Q: The target is a bacterial DUF4286 domain-containing protein: MYIYNVTVNIEKSVHDEWLAWMKETHIPDVMSTGMFVSNRILHVMVEEEAGITYSIQYEVKDMETLKLYHEMYAPKLQAEHTEKFKDKFVAFRTILRVEHNHKPE

The starting binder is an antibody Fv: VH: QVQLVQSGAEVKKPGASVKVSCKASGYTSTIDILHWVRQAPGQGLEWMGWIVPNLGKTNYAQKVQGRVTMTADTSTSTAYMDLRSLRSDDTAVYYCARYDSEDDTMVWGQGTTVTVSS VL: DIVMTQTPLSLSVTPGQPASISCKSSQSLLYGLAGDMLYWYLQKPGQPPQLLIYEADERASGVPDRFSGSGSGTDFTLKISRVEAEDVGIYYCMQDLQLPRTFGQGTKVEIK

Computed backbone of the complex, before any changes:
């Protein structure tokens, strides 16, 4: 199990519009590809001089599925985000491998 | 755990077709990339292609492009590989394989021997 | 296509001794910062291949710790710290950076 993590810093001037669009349109579009098991979007609780930082996490079962997403869907979906919020955000992408998942019984 | 059970051995003449089945049992995820790999007698492994059953997407190795069709019936958890215009150099063991993220391993079917002889 | 080259093609080992297999790819197998898309398989006689190592250095479930993978980019190594009788078979490296998936020629490991 892996997590495709997108860290976004979004300008305050468009934050409310961006967050609503993420929840209502972009994340549903990403999930509709069928490539991801689940999603969560997280407000990163830090002091910042500019913008507001979020972590958007998508669970994916294996690396080959994530590679398929990047080949088939990612260019279009990333372009939609970039076109709508051009010059108002920065993004950083990481891939996390789940090494342990502990649940209380 | 996922298990992959393939159809039995086939003997064919040149020019015929073969359809190999691969049935999955056990837990399956929302996305299932299924690979087909073959191995000629005394030779190494050769990737033939993959299918994503839930999306109906396929990708075929150039060497078999135009002669292979990969399909799936999601209601029975069964995938199929149809190889047409068989030649003697298609004699091989044919495997299906998929990744199992719960066990961090590839699960392989037992293999299907296809013999093409005149 | 990415060409995968294994050396040696055959290896005869005294039980309990180490073994080392080299795999070289015709181009880097790094997938961004996520690691190397390099995999090691063992095919025991009469069996389908079984995954030993994924992403160059991660052991698959149930694989003994005497197996280890190392390397990055284009040069990779599988090591068996102490070869046992059950380790006999043909070892393959495979890349999954891009399609078609391609395998090395195989390395046959035998007991001396």
């Amino acid at each position: 199990m892996y997590i495709y993590n997108v860290t976004v810093n979004i300008e305050k001037s468009v934050h409310d519009e961006w967050l609503a669009w993420m929840k209502e349109t972009h994340i549903p579009d990403v999930m509709s590809t069928g490539m991801f098991v689940s999603n969560r979007i997280l407000h990163v609780m830090v002091e910042e001089e500019a913008g507001i930082t979020y972590s958007i996490q998508y669970e994916v079962k294996d690396m080959e599925t994530l590679k398929l997403y990047h080949e088939m869907y990612a260019p279009k979906l990333q372009a939609e985000h970039t076109e709508k919020f051009k010059d108002k955000f920065v993004a950083f992408r990481t891939i996390l491998r789940v090494e342990h998942n502990h649940k209380p019984e | 755990q996922v298990q992959l059970v393939q159809s039995g051995a086939e003997v064919k003449k040149p020019g015929a077709s073969v359809k190999v089945s691969c049935k999955a049992s056990g837990y399956t995820s929302t996305i299932d990339i299924l690979h087909w790999v073959r191995q000629a007698p005394g030779q190494g492994l050769e990737w033939m292609g993959w299918i994503v059953p839930n999306l109906g997407k396929t990708n075929y190795a150039q060497k078999v492009q135009g002669r292979v069709t990969m399909t799936a019936d999601t209601s029975t958890s069964t995938a199929y590989m149809d190889l047409r215009s068989l030649r003697s150099d298609d004699t091989a063991v044919y495997y299906c394989a998929r990744y199992d993220s719960e066990d961090d391993t590839m699960v392989w079917g037992q293999g299907t021997t296809v013999t093409v002889s005149s | 296509d990415i060409v995968m080259t294994q050396t040696p093609l055959s290896l005869s080992v005294t039980p309990g001794q180490p073994a080392s297999i080299s795999c070289k790819s015709s181009q880097s197998l790094l997938y961004g910062l996520a690691g190397d898309m390099l995999y090691w398989y063992l095919q025991k006689p009469g069996q389908p291949p079984q995954l030993l190592i994924y992403e160059a250095d991660e052991r698959a479930s149930g694989v003994p710790d005497r197996f280890s993978g190392s390397g990055s980019g284009t040069d990779f190594t599988l090591k068996i710290s102490r070869v046992e009788a059950e380790d006999v078979g043909i070892y393959y490296c495979m890349q999954d950076l891009q399609l078609p998936r391609t395998f090395g020629q195989g390395t046959k490991v035998e007991i001396k």

Where do they meet?

A: The site centres on a helical stretch of the target from Met63 to Tyr73. Around it lie loop residues Gly34, Met35, Lys61, Asp62 and Glu99, and strand residues Tyr2, Ile95 and Arg97. All structures and binding outcomes here are computed, and none is measured.

Binder residues carry HC for the heavy chain or LC for the light chain, and unprefixed residues are the target's. Numbering is sequential along each chain.

Q: The first trial is LC G32R, at a CDR-L1 glycine with no steady target contact. What is the expected effect on binding?

A: It is expected to enhance binding, and the mutation is kept. The arginine hydrogen-bonds to target His70 and lies against both His70 and Ile95, although HC Ser29 loses its hydrogen bond to Lys61. A long side chain probably helps by reaching a surface that glycine cannot.

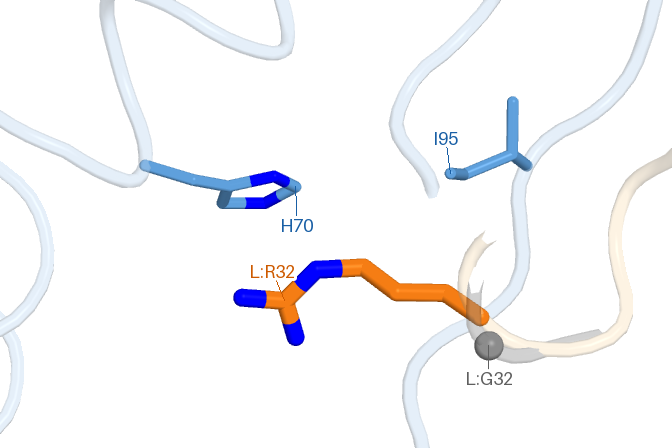
LC G32R is shown with the old residue in gray, the new one in orange, and target His70 and Ile95 in blue. Here and below, any dashes link polar atoms that lie close in one sampled model; only those that persist from model to model count as bonds in the text.

Q: LC Leu97 in CDR-L3 only grazes target Lys67. Might LC L97R be expected to bind more poorly?

A: No, predicted binding is similar, and leucine stays. Arginine also just brushes Lys67, suggesting that this side chain contributes little.

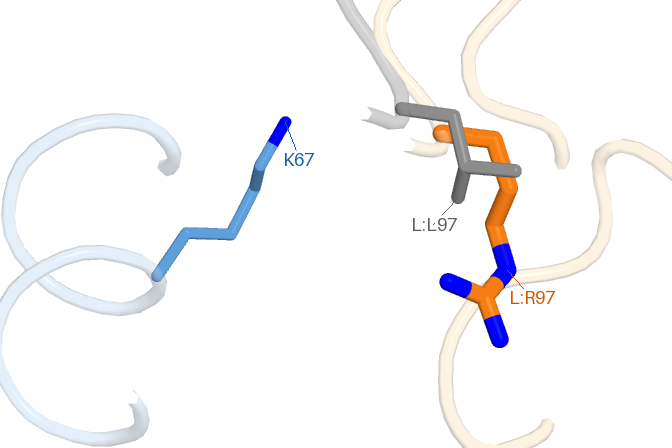
LC L97R is shown with target Lys67.

Q: HC Tyr99 in CDR-H3 rests against target Asp62. Does binding get worse or better with HC Y99W?

A: Better, the prediction says, so it is carried forward. Tryptophan rests on the same Asp62, while HC Ile31 loses contact with Gly34, and HC Ile33 and HC Trp50 with Leu68. The larger ring may fill the space better, but the contacts do not explain the gain.

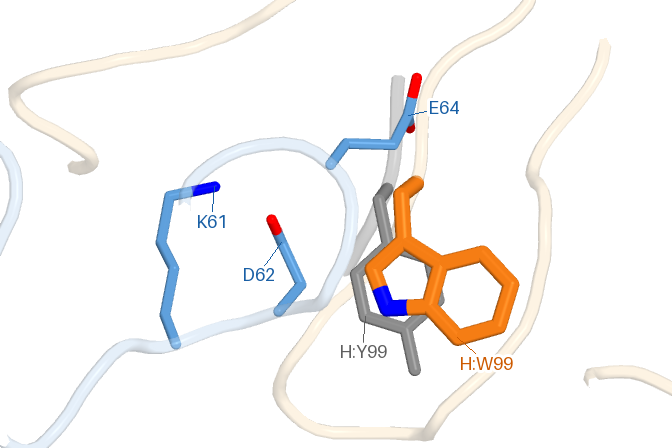
HC Y99W is shown with target Lys61, Asp62 and Glu64.

Q: HC Asn54 in CDR-H2 makes no lasting contact with the target. Is binding preserved with HC N54K?

A: Yes, it is predicted to be essentially preserved. Lysine finds no partner either, which probably explains the indifference, and it is not adopted in this trial.

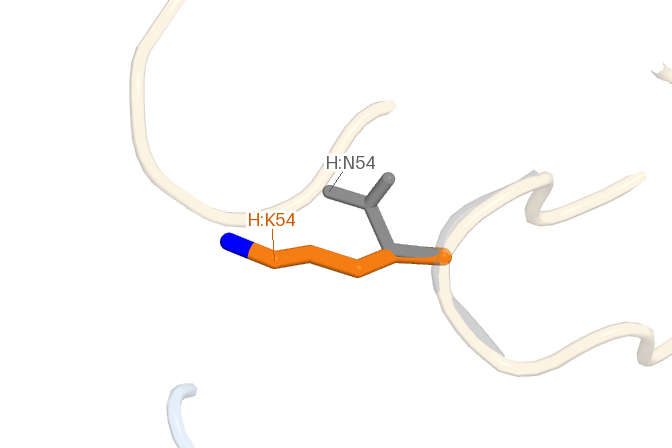
HC N54K is shown, with no target residue near enough to draw.

Q: The next trial combines HC T30G, LC R32Q and LC L97V. The CDR-H1 threonine has no steady contact, the arginine engages His70 and Ile95, and the leucine grazes Lys67. Is this an improvement or a regression?

A: Neither. It is modelled on par with the best design so far, which stands. Glutamine keeps the His70 hydrogen bond without the packing, glycine has no partner, and valine grazes Lys67. HC Ile31 picks up target Thr65. The hydrogen bond may be what counts at LC position 32, though the accompanying mutations blur that inference.

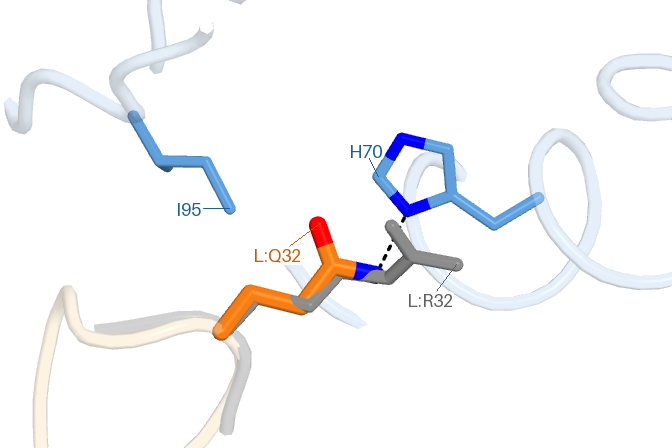
LC R32Q is shown with target His70 and Ile95.

Q: LC Arg101 in CDR-L3 forms a salt bridge with target Glu64. What should LC R101Q do to binding?

A: It is expected to diminish binding greatly, so arginine stays. Glutamine makes no steady contact. HC His35 also loses its hydrogen bond to Glu64, and LC Tyr31 and LC Arg32 lose theirs to His70, though HC Trp50 regains Leu68. The charge pair seems to anchor a wider polar network.

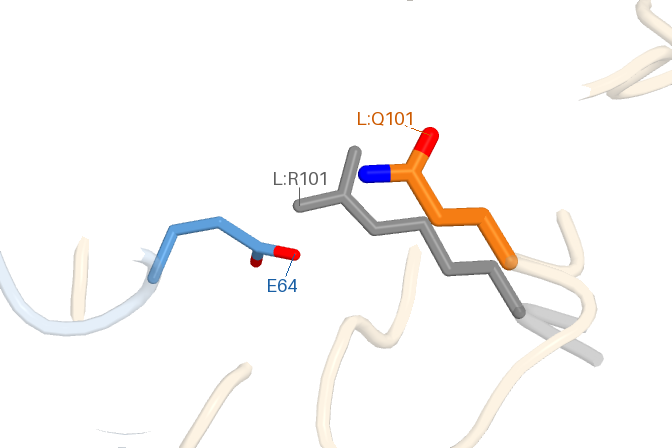
LC R101Q is shown with target Glu64.

Q: Now take HC S29Q, LC E55T and LC R101Y. The CDR-H1 serine touches Lys61, the CDR-L2 glutamate hydrogen-bonds to Tyr2 and pairs with Arg97, and the arginine pairs with Glu64. Might this variant bind more poorly?

A: Yes, far poorer binding is expected, and it is set aside. Glutamine and threonine have no steady partners, and tyrosine merely skims Lys67. Losing the salt bridges is the likely cause. Since replacing LC Arg101 alone is already so costly, the share of LC E55T is unknown.

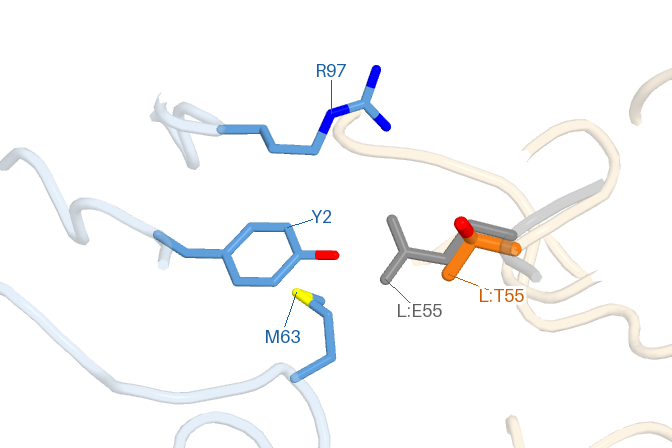
LC E55T is shown with target Tyr2, Met63 and Arg97.

Q: HC S29E changes only that serine next to Lys61. Is binding worse or better?

A: Most likely neither, by prediction, and serine remains. Glutamate forms no salt bridge or other steady contact, while HC Trp50 regains Leu68. An opposite charge nearby evidently does not guarantee a pairing.

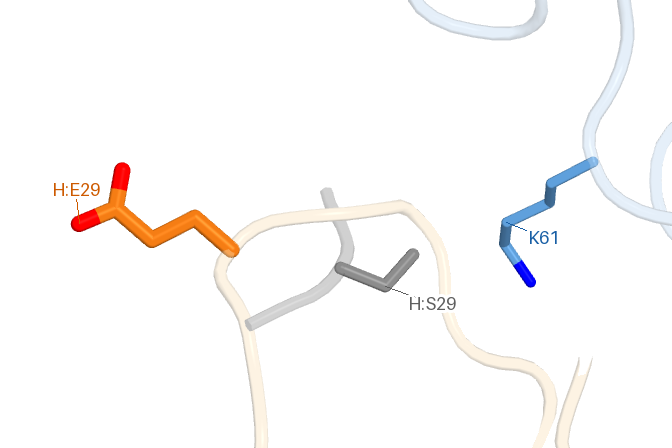
HC S29E is shown with target Lys61.

Q: HC L34I and LC G35V alter CDR-H1 and CDR-L1 residues without steady contacts. They come with LC E58R, at a CDR-L2 glutamate that pairs with Arg97 but sits near the like-charged Glu99. Is binding preserved?

A: Preserved and improved, in the prediction, and all three are kept. LC Val35 now leans on Met63, while HC Ile34 has no target contact. LC Arg58 pairs with Glu99 and lies against Arg97, so it still has both an attraction and a repulsion. The new hydrophobic contact may help, but this trial isolates no mutation.

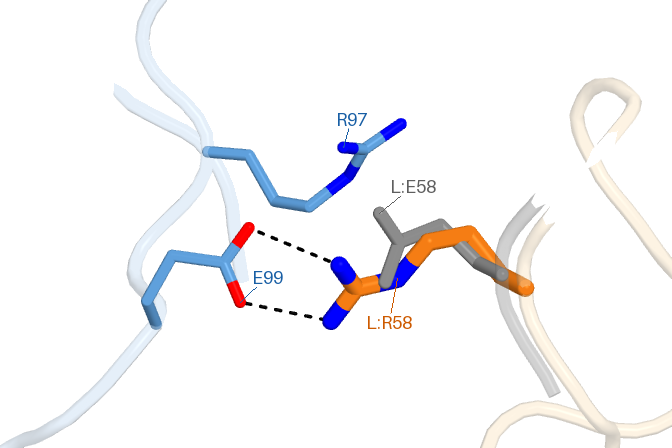
LC E58R is shown with target Arg97 and Glu99.

Q: Next come HC I33N, HC N54K and LC M37L together. The CDR-H1 isoleucine lies against Glu64, the asparagine has no partner, and the CDR-L1 methionine touches Met63. Improvement or regression?

A: A predicted improvement, making this the best design so far. HC Asn33 hydrogen-bonds to Glu64, HC Lys54 bonds to the Gly34 backbone and touches Met35, and LC Leu37 rests on Lys67. Nearby, HC Asp32 pairs with Lys61 while approaching Asp62, HC Leu55 moves from Met72 to Tyr73, and HC Ile31 releases Met35 and Lys61.

An amide plausibly suits a carboxylate better than isoleucine does. HC N54K makes no difference alone in the earlier trial, so its contacts here may depend on the changed surroundings.

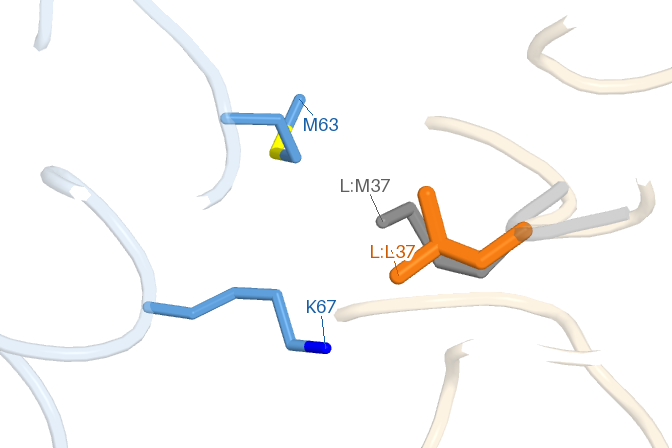
LC M37L is shown with target Met63 and Lys67.

Q: LC Tyr31 in CDR-L1 sits against Met63, Lys67 and Ile95. What is the expected effect of LC Y31L?

A: It is expected to diminish binding, and tyrosine stays. Leucine only brushes those residues, although HC Lys54 gains packing against Gly34. This patch probably needs the breadth of an aromatic ring.

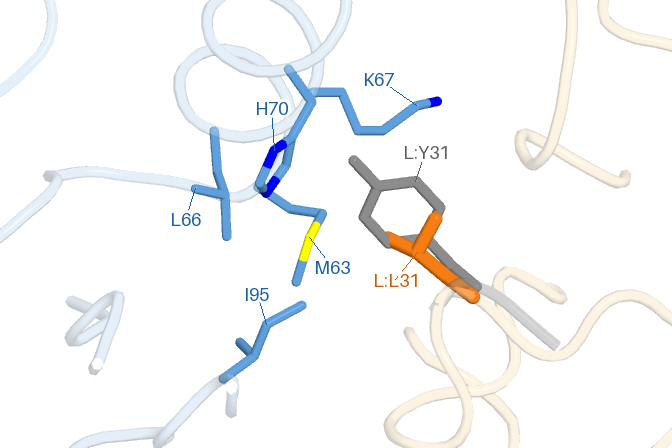
LC Y31L is shown with target Met63, Leu66, Lys67, His70 and Ile95.

Q: Consider HC K57A, LC A34G and LC R58E. The CDR-H2 lysine lies across Leu68 and Met72 and pairs with Glu71, the CDR-L1 alanine touches Ile95, and the arginine pairs with Glu99 beside Arg97. Might binding be poorer?

A: Yes, poorer binding is expected, and none is kept. Both shortened residues lose their contacts, LC Arg32 comes off Ile95, and LC Glu58 pairs with Arg97 again. Lost packing and the missing Glu71 salt bridge are plausible causes.

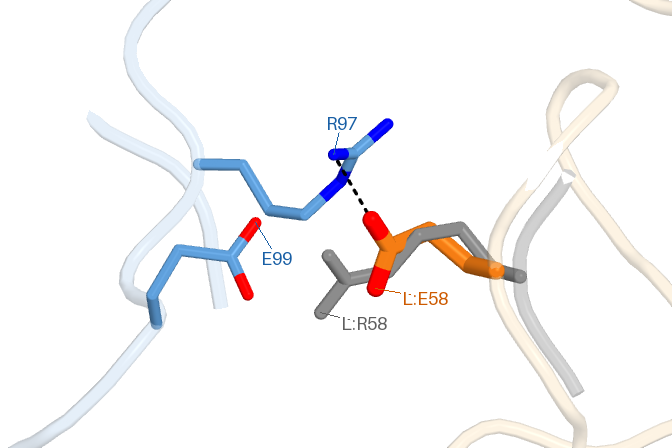
LC R58E, one of the combined mutations, is shown with target Arg97 and Glu99.

Q: With LC R58E alone, replacing that partner of Glu99, does binding get worse or better?

A: Neither, as modelled, so arginine remains. The salt bridge switches to Arg97, and HC Lys54 gains packing against Gly34. Either charge apparently finds a partner here. That points to HC K57A, LC A34G or both for the preceding loss, and suggests that LC E58R is not the main source of the earlier gain.

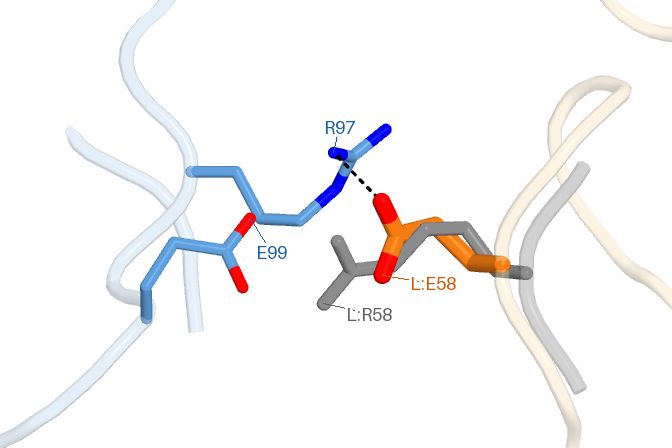
LC R58E is shown with target Arg97 and Glu99.

Q: LC Y31W replaces the tyrosine lying on Met63, Lys67 and Ile95. Is binding preserved?

A: Yes, predicted binding is essentially preserved, and tyrosine is retained. Tryptophan keeps those contacts and adds Leu66 and His70, while LC Val35 and LC Leu37 settle against Met63. Taken with the leucine result, this suggests that a ring matters but extra area adds little.

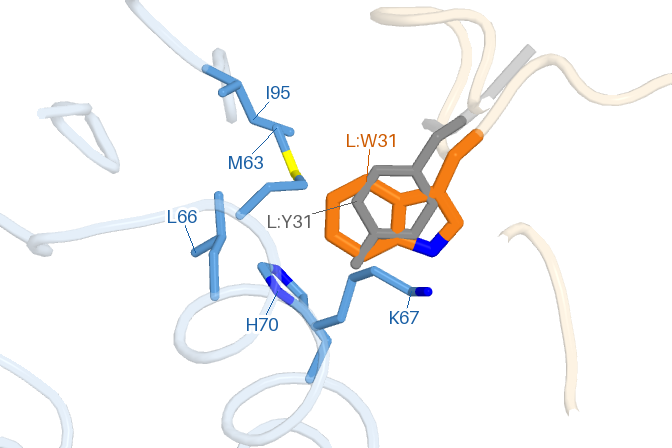
LC Y31W is shown with target Met63, Leu66, Lys67, His70 and Ile95.

Q: HC Trp99 rests on Asp62. Is HC W99K an improvement or a regression over the best design so far?

A: A predicted regression, so tryptophan stays. Lysine touches Asp62 without forming a salt bridge. HC Ser101 loses Lys61 and Asp62, and LC Arg32 loses its His70 hydrogen bond, though HC Asp104 gains one to Tyr2. Aromatic bulk may support the loop in a way that a flexible, charged chain cannot.

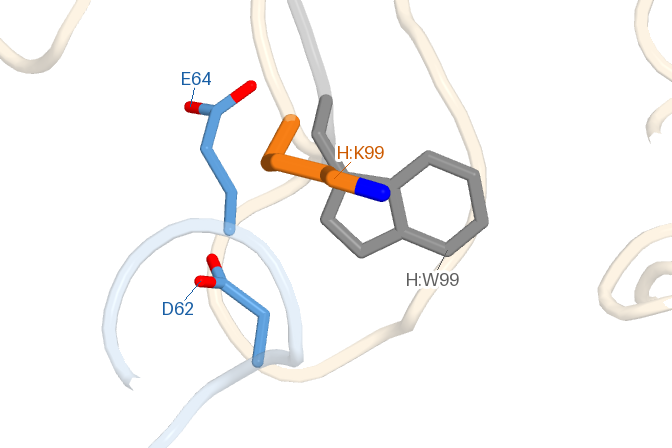
HC W99K is shown with target Asp62 and Glu64.

Q: Another trial joins HC S101R, LC V35W and LC R58N. The CDR-H3 serine touches Lys61 and Asp62, the valine now only skims Met63 and Arg97, and the arginine pairs with Glu99. What effect is expected?

A: Binding is expected to fall sharply, and the set is dropped. Yet HC Arg101 pairs with Asp62, LC Trp35 spreads over Tyr2, Met63, Ile95, Leu96 and Arg97, and LC Asn58 hydrogen-bonds to Arg97. Elsewhere, HC Asp32 loses its Lys61 salt bridge and HC Lys54 leaves Met35. The added bulk may shift the binder, but the contacts do not readily explain so large a loss.

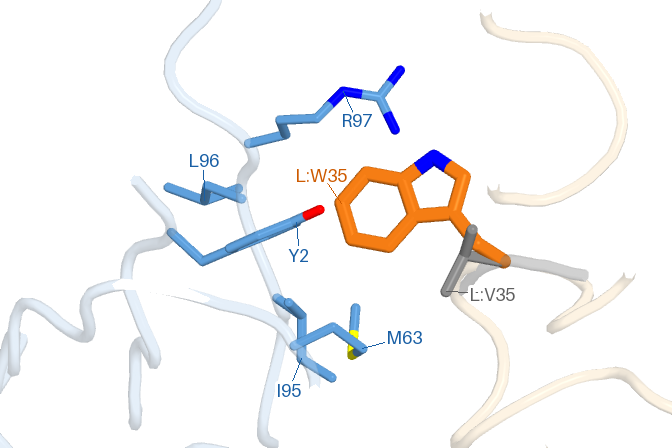
LC V35W is shown with target Tyr2, Met63, Ile95, Leu96 and Arg97.

Q: LC Leu37 lies against Lys67. Might LC L37Y bind more poorly?

A: Yes, much poorer binding is expected, and leucine stays. Tyrosine touches Met63 and Lys67 and hydrogen-bonds to the Met63 backbone, and the LC Leu97 backbone bonds to Lys67. However, HC Lys57 loses Leu68 and its Glu71 salt bridge. A rigid ring may be too large where methionine and leucine fit, disturbing the other chain's contacts.

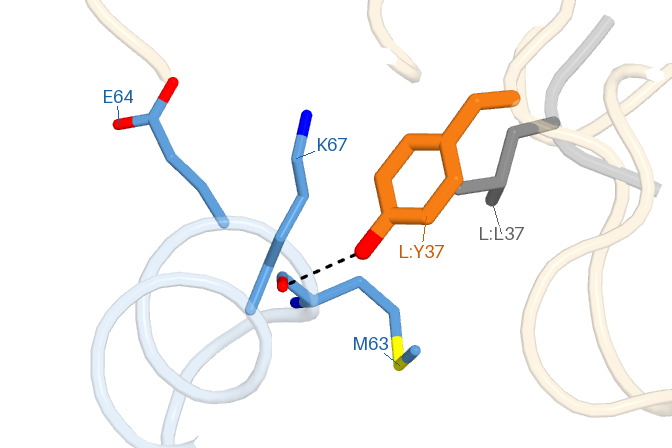
LC L37Y is shown with target Met63, Glu64 and Lys67.

Q: Take HC N33I, LC R32G and LC L97V. The asparagine bonds to Glu64, the arginine engages His70 and Ile95, and the leucine grazes Lys67. Does binding get worse or better?

A: Worse, by prediction, and none is kept. Isoleucine touches Glu64 without a hydrogen bond, glycine only skims Ile95, and valine still grazes Lys67. HC Lys54 loses Gly34 and Met35 as HC Ile31 returns to Met35 and Lys61. The two reversions probably account for the loss, since LC position 97 seems tolerant in other trials.

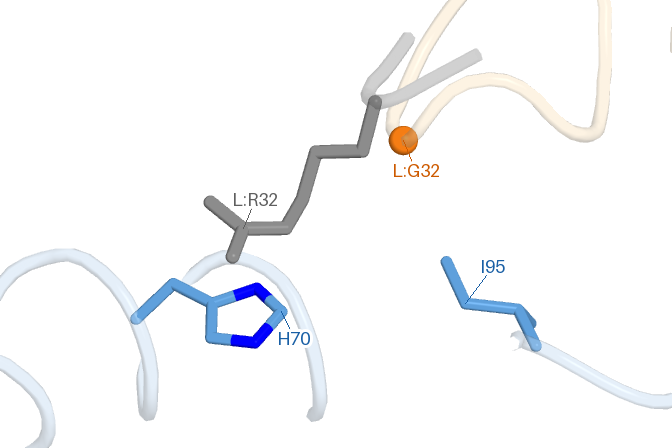
LC R32G is shown with target His70 and Ile95.

Q: Which design is best overall?

A: The one carrying HC I33N, L34I, N54K and Y99W with LC G32R, G35V, M37L and E58R. It is predicted to bind far better than the start, with a confidently modelled interface.

Its sequence is: VH: QVQLVQSGAEVKKPGASVKVSCKASGYTSTIDNIHWVRQAPGQGLEWMGWIVPKLGKTNYAQKVQGRVTMTADTSTSTAYMDLRSLRSDDTAVYYCARWDSEDDTMVWGQGTTVTVSS VL: DIVMTQTPLSLSVTPGQPASISCKSSQSLLYRLAVDLLYWYLQKPGQPPQLLIYEADRRASGVPDRFSGSGSGTDFTLKISRVEAEDVGIYYCMQDLQLPRTFGQGTKVEIK

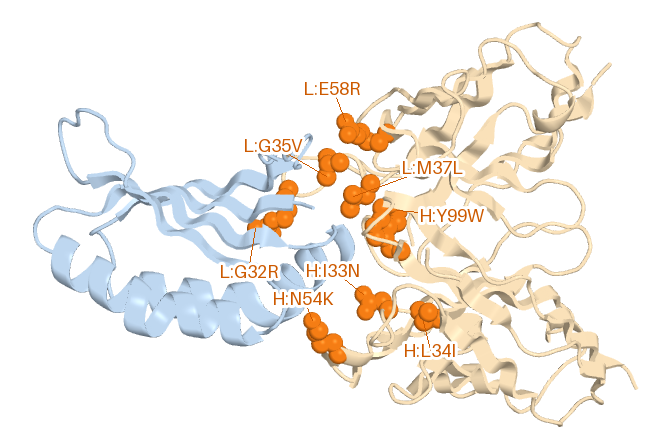
The whole final complex shows the target in pale blue, the binder in pale orange, and side chains that differ from the start as orange spheres.

Q: What does this target want from a binder?

A: The predictions most clearly favor a positive partner for target Glu64 at LC Arg101, accompanied by hydrogen bonds from HC His35 and HC Asn33. They favor an aromatic ring at LC position 31 over Met63, Lys67 and Ile95, tryptophan at HC position 99 against Asp62, and a long hydrogen-bonding side chain at LC position 32 for His70. HC Lys57, LC Ala34 and LC Glu55 look worth keeping, though that evidence comes from combined mutations. LC position 58 accepts either charge, and LC position 97 appears permissive.

They disfavor neutralizing LC Arg101, exchanging those rings for leucine or lysine, and putting tyrosine at LC position 37, where a medium hydrophobic side chain fits. Adding bulk at HC position 101 and LC position 35 together also looks risky, as new local contacts can come with losses elsewhere in the interface.